# Fitting a Helical Minibinder to a Deaminase-Reductase Domain

Our target was a bacterial protein containing a bifunctional deaminase-reductase C-terminal domain. Its binding site combined a floor of strands with surrounding helices and loops, offering aromatic, aliphatic and polar groups.

The target sequence was: MTTSYYTATSLDGYIADQNNSLDWLMAVADADTATSDVDDFLTGVGAMCMGATTYEWMAANNPPEYWPDNYGDRPCWVFTHRDLPPIPGANLRFVAGDVRPIHTQMTEAAADRDIWIVGGGELTGQFADAGLLDEVIVGITPVTLGAGAPLLPRRILSDRMRLVEVEQMGQFAKLAYRLD

We began with this 70-residue, two-helix binder: SLEEEKERLEEILRIFITMYFINLLHYAAARRKGKGGKAEMIKELLENMKERYEEYQEKLQKVEDELAAQ

A model of the two together, with the target as the first chain:
Amino acid sequence: MTTSYYTATSLDGYIADQNNSLDWLMAVADADTATSDVDDFLTGVGAMCMGATTYEWMAANNPPEYWPDNYGDRPCWVFTHRDLPPIPGANLRFVAGDVRPIHTQMTEAAADRDIWIVGGGELTGQFADAGLLDEVIVGITPVTLGAGAPLLPRRILSDRMRLVEVEQMGQFAKLAYRLD
Amino acid sequence: SLEEEKERLEEILRIFITMYFINLLHYAAARRKGKGGKAEMIKELLENMKERYEEYQEKLQKVEDELAAQ
Repeated sequence: MTTSYYTATSLDGYIADQNNSLDWLMAVADADTATSDVDDFLTGVGAMCMGATTYEWMAANNPPEYWPDNYGDRPCWVFTHRDLPPIPGANLRFVAGDVRPIHTQMTEAAADRDIWIVGGGELTGQFADAGLLDEVIVGITPVTLGAGAPLLPRRILSDRMRLVEVEQMGQFAKLAYRLD
Repeated sequence: SLEEEKERLEEILRIFITMYFINLLHYAAARRKGKGGKAEMIKELLENMKERYEEYQEKLQKVEDELAAQ
């Protein structure tokens, strides 16, 4: 059982530039032809979680078939202090507070499968600070941004990080790192 | 306040970035497996995300212009 975060980053380690622009991802040549392991990744996922803003974004922007077609009945914990409307067809739990007891609930629901932190960066940081983030998977994008929001603004040295996978996904380089 | 609205819009724009990447992965998987209906749905989503992103950028620019005018 592994708790994982999976996102894009620039070659120089940023998940967003200073202007929060999308153009650096949209400009990647042949991105729509990239090979992808997302179905293999999801086969191993037994539980999901996300922050409130990520959830609201999905509810506002995705068509109704999106969640059933991609995530099925996988339980998902949404971290929020607000009353948020459900996404039809999604198996949701709305929670607040410390990630530790919720991680225990996710572990029980996932059984022998993995936990996926969909986002965002603040929630992912809370799991990391609690020692509950086991793996970071990045699609390195063929750009440098020079500044912006860092992927993982923590000091973690090589005695606690291990490279476990490298794969070319079109113009993206997939890297997976285990955190010990 | 205008500062709070700026922060909210910036957070939303960052989510567009993350979700655009995730949806590229879903699109590529659906195409490879011959799921044409799912692939077309995600392709339309990716195109709509570009338009929605531009709308939010314009909203952020307006808030930034108002803050600069204070």

Every structure and every effect on binding here came from computation, and none was measured at the bench. At each step, a script made changes to the best design so far, which I will call the incumbent.

## The strand floor and its surroundings

In step one, the F21W and L45E variant was set against the incumbent, and its predicted binding was far inferior. On the binder's first helix, F21 had rested on target Y6, T7, A8, G139 and F172. Tryptophan reached target L25 and M169 but left Y6. On the second helix, glutamate at 45 kept target P63 while losing N62 and Y66. An oversized ring or a charge replacing hydrophobic packing could have been responsible.

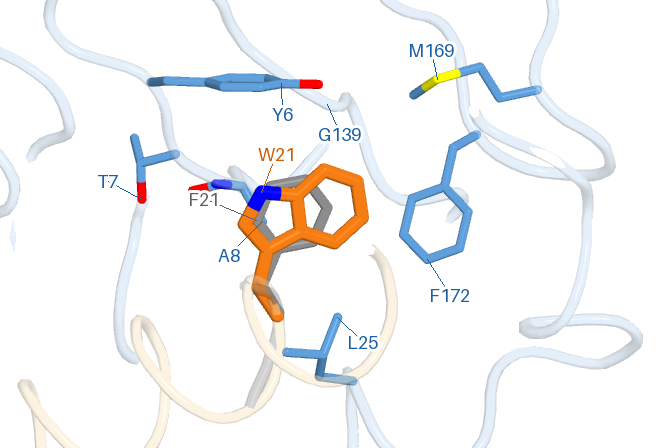
F21W is shown near target Y6, A8 and F172, with the old side chain gray, the new one orange and target residues blue. These views use one predicted model apiece and draw its polar contacts as dashes; a bond that most other predictions lack is treated as absent in the text.

In step two, introducing F16Y and R32K was predicted to leave binding intact, and the incumbent stayed. Tyrosine still lay against target W57 and added a hydrogen bond to it. Lysine only grazed target T35 and S36, giving up arginine's bond to the S36 backbone. Perhaps both changes mattered little, or perhaps they cancelled.

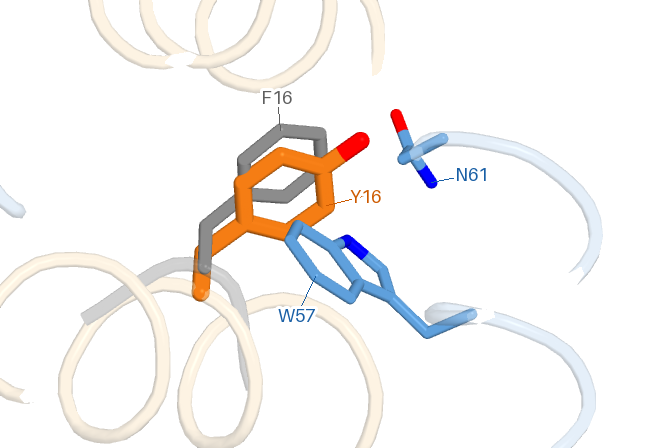
F16Y is shown beside target W57 and N61.

The F16K and A28L variant of step three showed poorer modelled binding. Lysine remained against target W57, and leucine made fuller contact with target A34 than alanine had. Elsewhere, binder I15 lost target W57 and binder F21 lost target G139. One plausible cost was putting a charge where two aromatic rings had met.

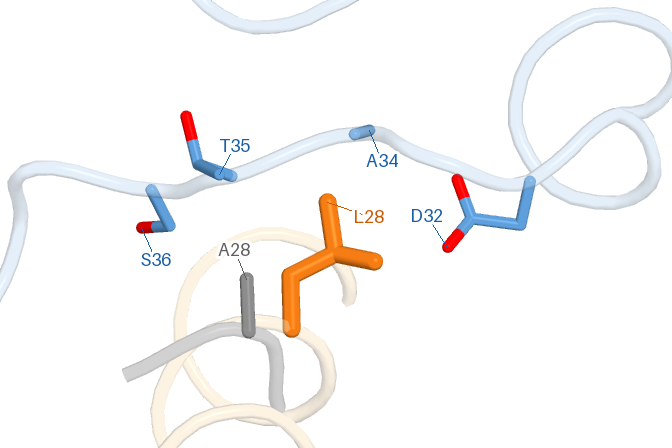
A28L is shown with target D32, A34, T35 and S36.

What F21S and Y27N did to predicted binding in step four was reduce it sharply. The changes removed the phenylalanine from the strand floor and the tyrosine from beside target D32. The binder could not be placed reliably, so I have no new contacts to describe, though serine was probably too small and polar to replace that phenylalanine.

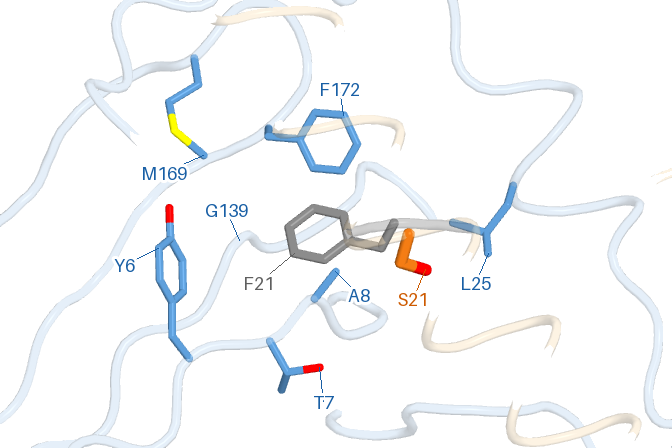
F21S is shown with target Y6, T7, A8 and F172.

In step five, the I15A and F21M variant was expected to bind worse. Binder I15 had covered target T53, T54 and W57, whereas alanine reached only T53. Methionine at 21 kept target A8 but otherwise turned toward target I15, W24 and L25. Its flexible chain seemed a poor substitute for a flat ring, although the alanine may have contributed.

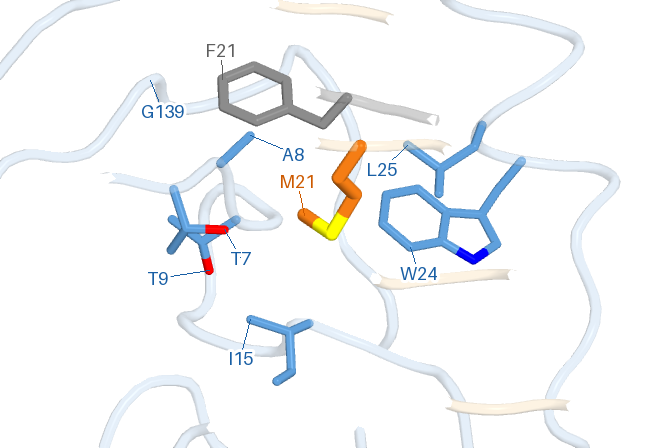
F21M is shown among target A8, I15, W24 and L25.

## The patch around target S36 and V38

In step six, we compared the F16D and L25F variant with the incumbent, still our starting design, and its computed binding was far weaker. Aspartate formed a hydrogen bond to target W57, but partly burying a carboxylate is usually costly. Phenylalanine at binder position 25 retained target S36, V38 and M169 while trading Y6 for F172. Either change could have hurt.

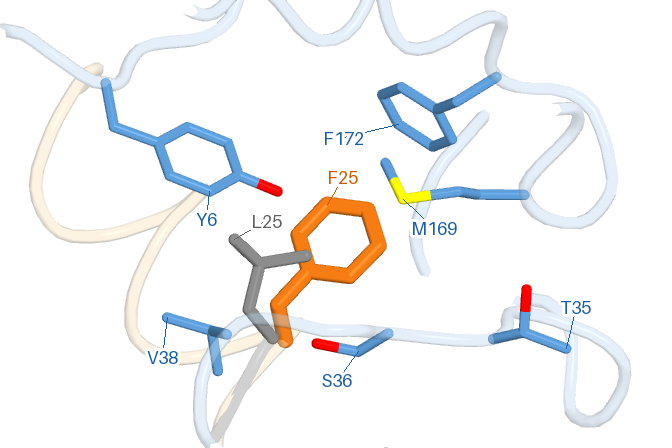
L25F is shown with target Y6, S36, V38, M169 and F172.

Introducing L25M and Q57R in step seven lowered predicted binding. Methionine also held target S36, V38 and M169 and lost Y6. Binder position 57 merely brushed the target loop around S21, before and after. That made position 25 the likelier cause, and suggested that leucine's branched shape suited the space beside target Y6.

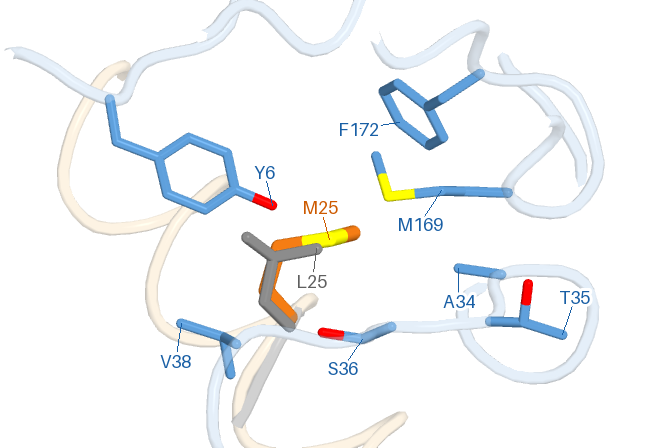
L25M is shown with target Y6, S36, V38 and M169.

## Polar groups at target Y5 and N61

The T18E and R52K variant of step eight showed better predicted binding and became the incumbent. Threonine had scarcely reached target T7 and V118, while the longer glutamate made a hydrogen bond to target Y5. On the second helix, lysine turned a glancing contact with target N61 into a hydrogen bond. Binder I22 also settled against target W116. The new bonds plausibly helped, but neither change was tested alone.

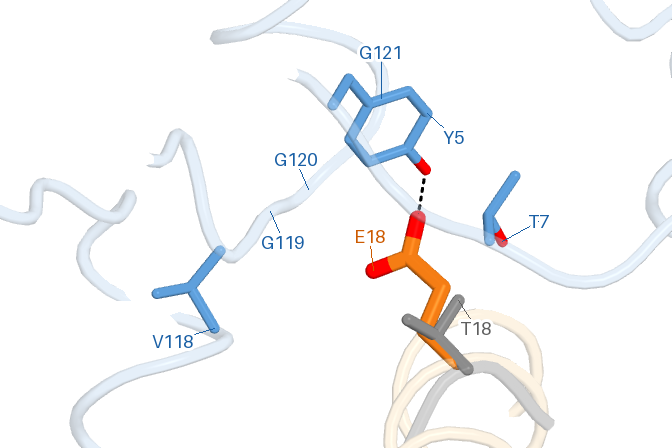
T18E is shown near target Y5, T7 and V118.

In step nine, the effect of N48H and Y53N on modelled binding was to improve it, and both were carried forward. Binder N48 had lacked a steady partner, whereas histidine lay against target N61 and hydrogen-bonded to it. Asparagine at 53 still touched target L22 but gave up tyrosine's bonds to the backbone of target N20, S21 and L22. Binder Q57 picked up the target N20 backbone. The gains apparently outweighed those losses.

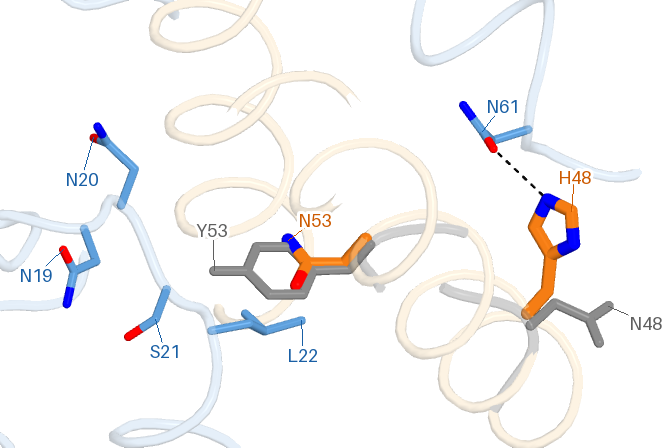
Y53N and N48H are shown with target N20, S21, L22 and N61.

## Around target W24 and T53

In step ten, the I17M and L24M variant was predicted to bind about as well, and was not kept. Methionine at 17 stayed on target W24, exchanging target A16, N20 and S21 for I15, L22 and L25. Methionine at 24 met target L25 and F172, where leucine had made only faint contact with the target. Binder R14 and Q57 lost their bonds to target N20, possibly offsetting the added hydrophobic packing.

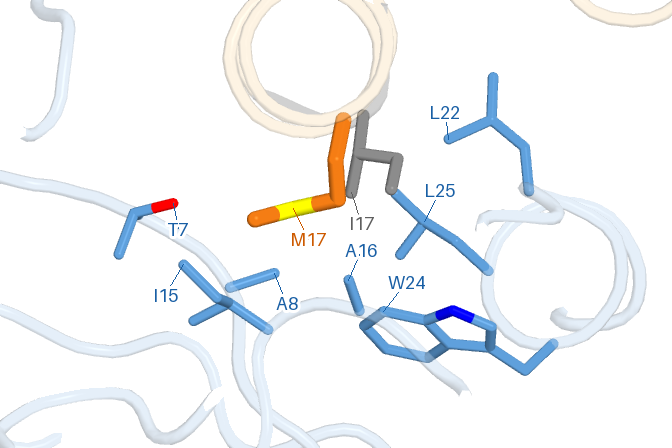
I17M is shown among target I15, L22, W24 and L25.

When step eleven set the E11I and I15S variant against the incumbent, their computed binding was indistinguishable, so the incumbent remained. Isoleucine lost glutamate's hydrogen bond to target T53, but also removed a negative charge near target E122. Serine left target W57 and only skimmed T53 and T54. Relief of repulsion, or new packing by binder I12 and M19, may have compensated.

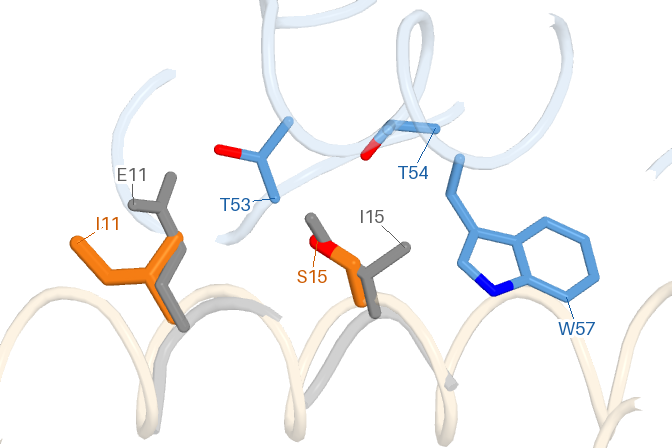
I15S and E11I are shown beside target T53, T54 and W57.

## The rim at target Y66 and Y71

In step twelve, introducing N23I and R31H was predicted to lower binding. Isoleucine touched target W57 and Y66 but could not reproduce asparagine's hydrogen bond to Y66. Histidine found no lasting partner, whereas arginine had formed a salt bridge with target D32. Extra nonpolar contact apparently did not repay those polar losses.

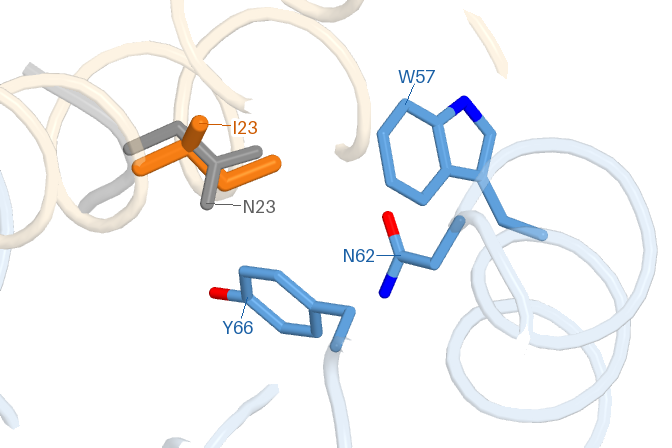
N23I is shown with target W57, N62 and Y66.

The Y20V and H26S variant of step thirteen showed weaker modelled binding. Valine kept target L22 and L25 but lost M26. Binder H26 had nestled against target V38, N70 and Y71, with hydrogen bonds to N70 and Y71, and serine hardly reached that patch. Both replacements were probably too short, though their separate costs remained unknown.

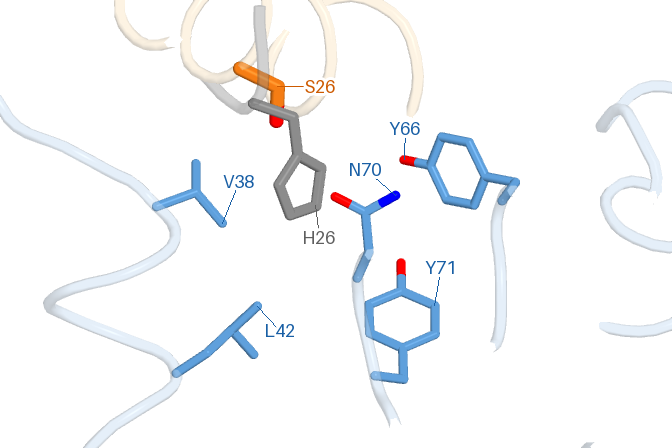
H26S is shown near target V38, N70 and Y71.

## The target's W57 face and N20 loop

What I15M and F16V did to predicted binding in step fourteen was improve it, giving us a new incumbent. Methionine touched target T53, T54 and W57, just as isoleucine had, and valine stayed on W57. Nearby, binder M19 shifted from target W57 to T54, while binder E18 added packing against target Y5. The contacts did not clearly explain the gain, though a subtly better fit was possible.

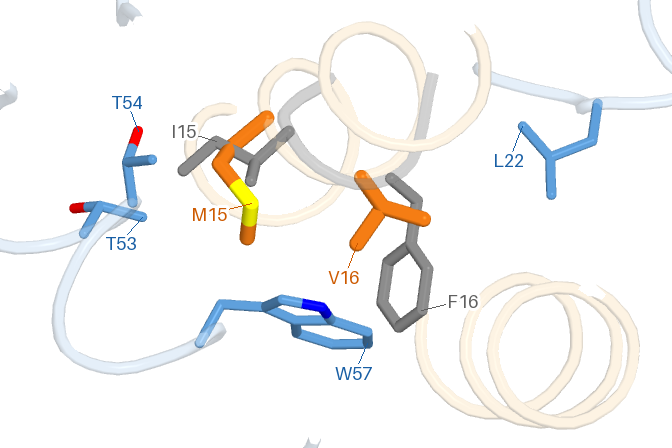
I15M and F16V are shown with target L22, T53, T54 and W57.

In step fifteen, the L13F and N23V variant was computed to bind worse. Phenylalanine lay against target N20 as leucine had, but binder R14 and I17 lost their contacts with that residue. Valine touched target Y66 without asparagine's hydrogen bond. This echoed step twelve and suggested that the bond mattered, although the disturbed loop contacts offered another explanation.

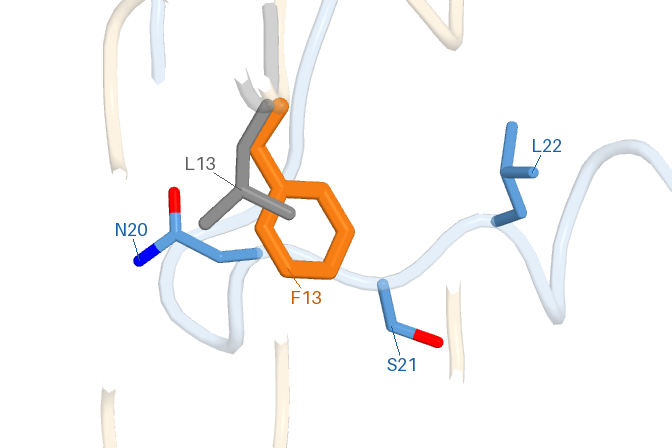
L13F is shown beside target N20, S21 and L22.

## The interface as a whole

The best design came from step fourteen and carried I15M, F16V, T18E, N48H, R52K and Y53N. Its predicted binding was far better than that of the start, and its interface was modelled with confidence.

Its sequence was: SLEEEKERLEEILRMVIEMYFINLLHYAAARRKGKGGKAEMIKELLEHMKEKNEEYQEKLQKVEDELAAQ

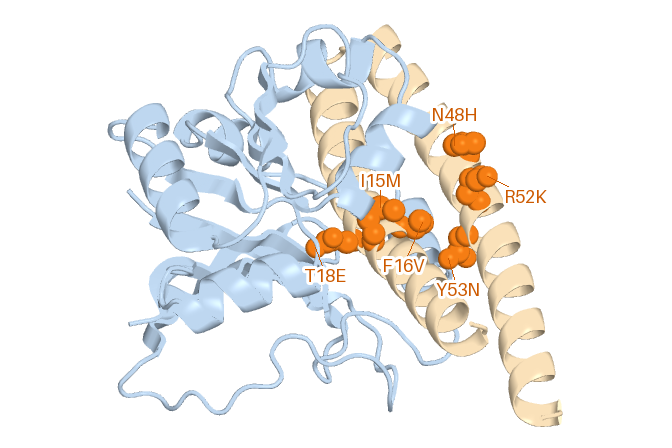
The final complex is shown with the target pale blue, the binder pale orange and side chains that differ from the start as orange spheres.

So what did this target want? Because changes came in pairs, preferences at single positions remained inferences. The predictions favored a first helix with phenylalanine at 21 on the strand floor and leucine at 25 reaching target Y6. Around these, they favored asparagine at 23 bonding to target Y66, histidine at 26 bonding to target N70 and Y71, and tyrosine at 20 extending to target M26.

They also favored polar side chains able to reach a partner: glutamate at 18 for target Y5 and histidine at 48 for target N61. These arrived with binder K52 and N53, which ended up against target W57 and L22, respectively. At binder positions 15 and 16, methionine and valine did best together on the target's W57 face, while positions 11, 17, 24 and 32 appeared more forgiving.

The predictions argued against charge at binder position 16, larger, smaller or floppier replacements at 21, phenylalanine or methionine at 25, nonpolar residues at 23, and shortening 20 and 26 together.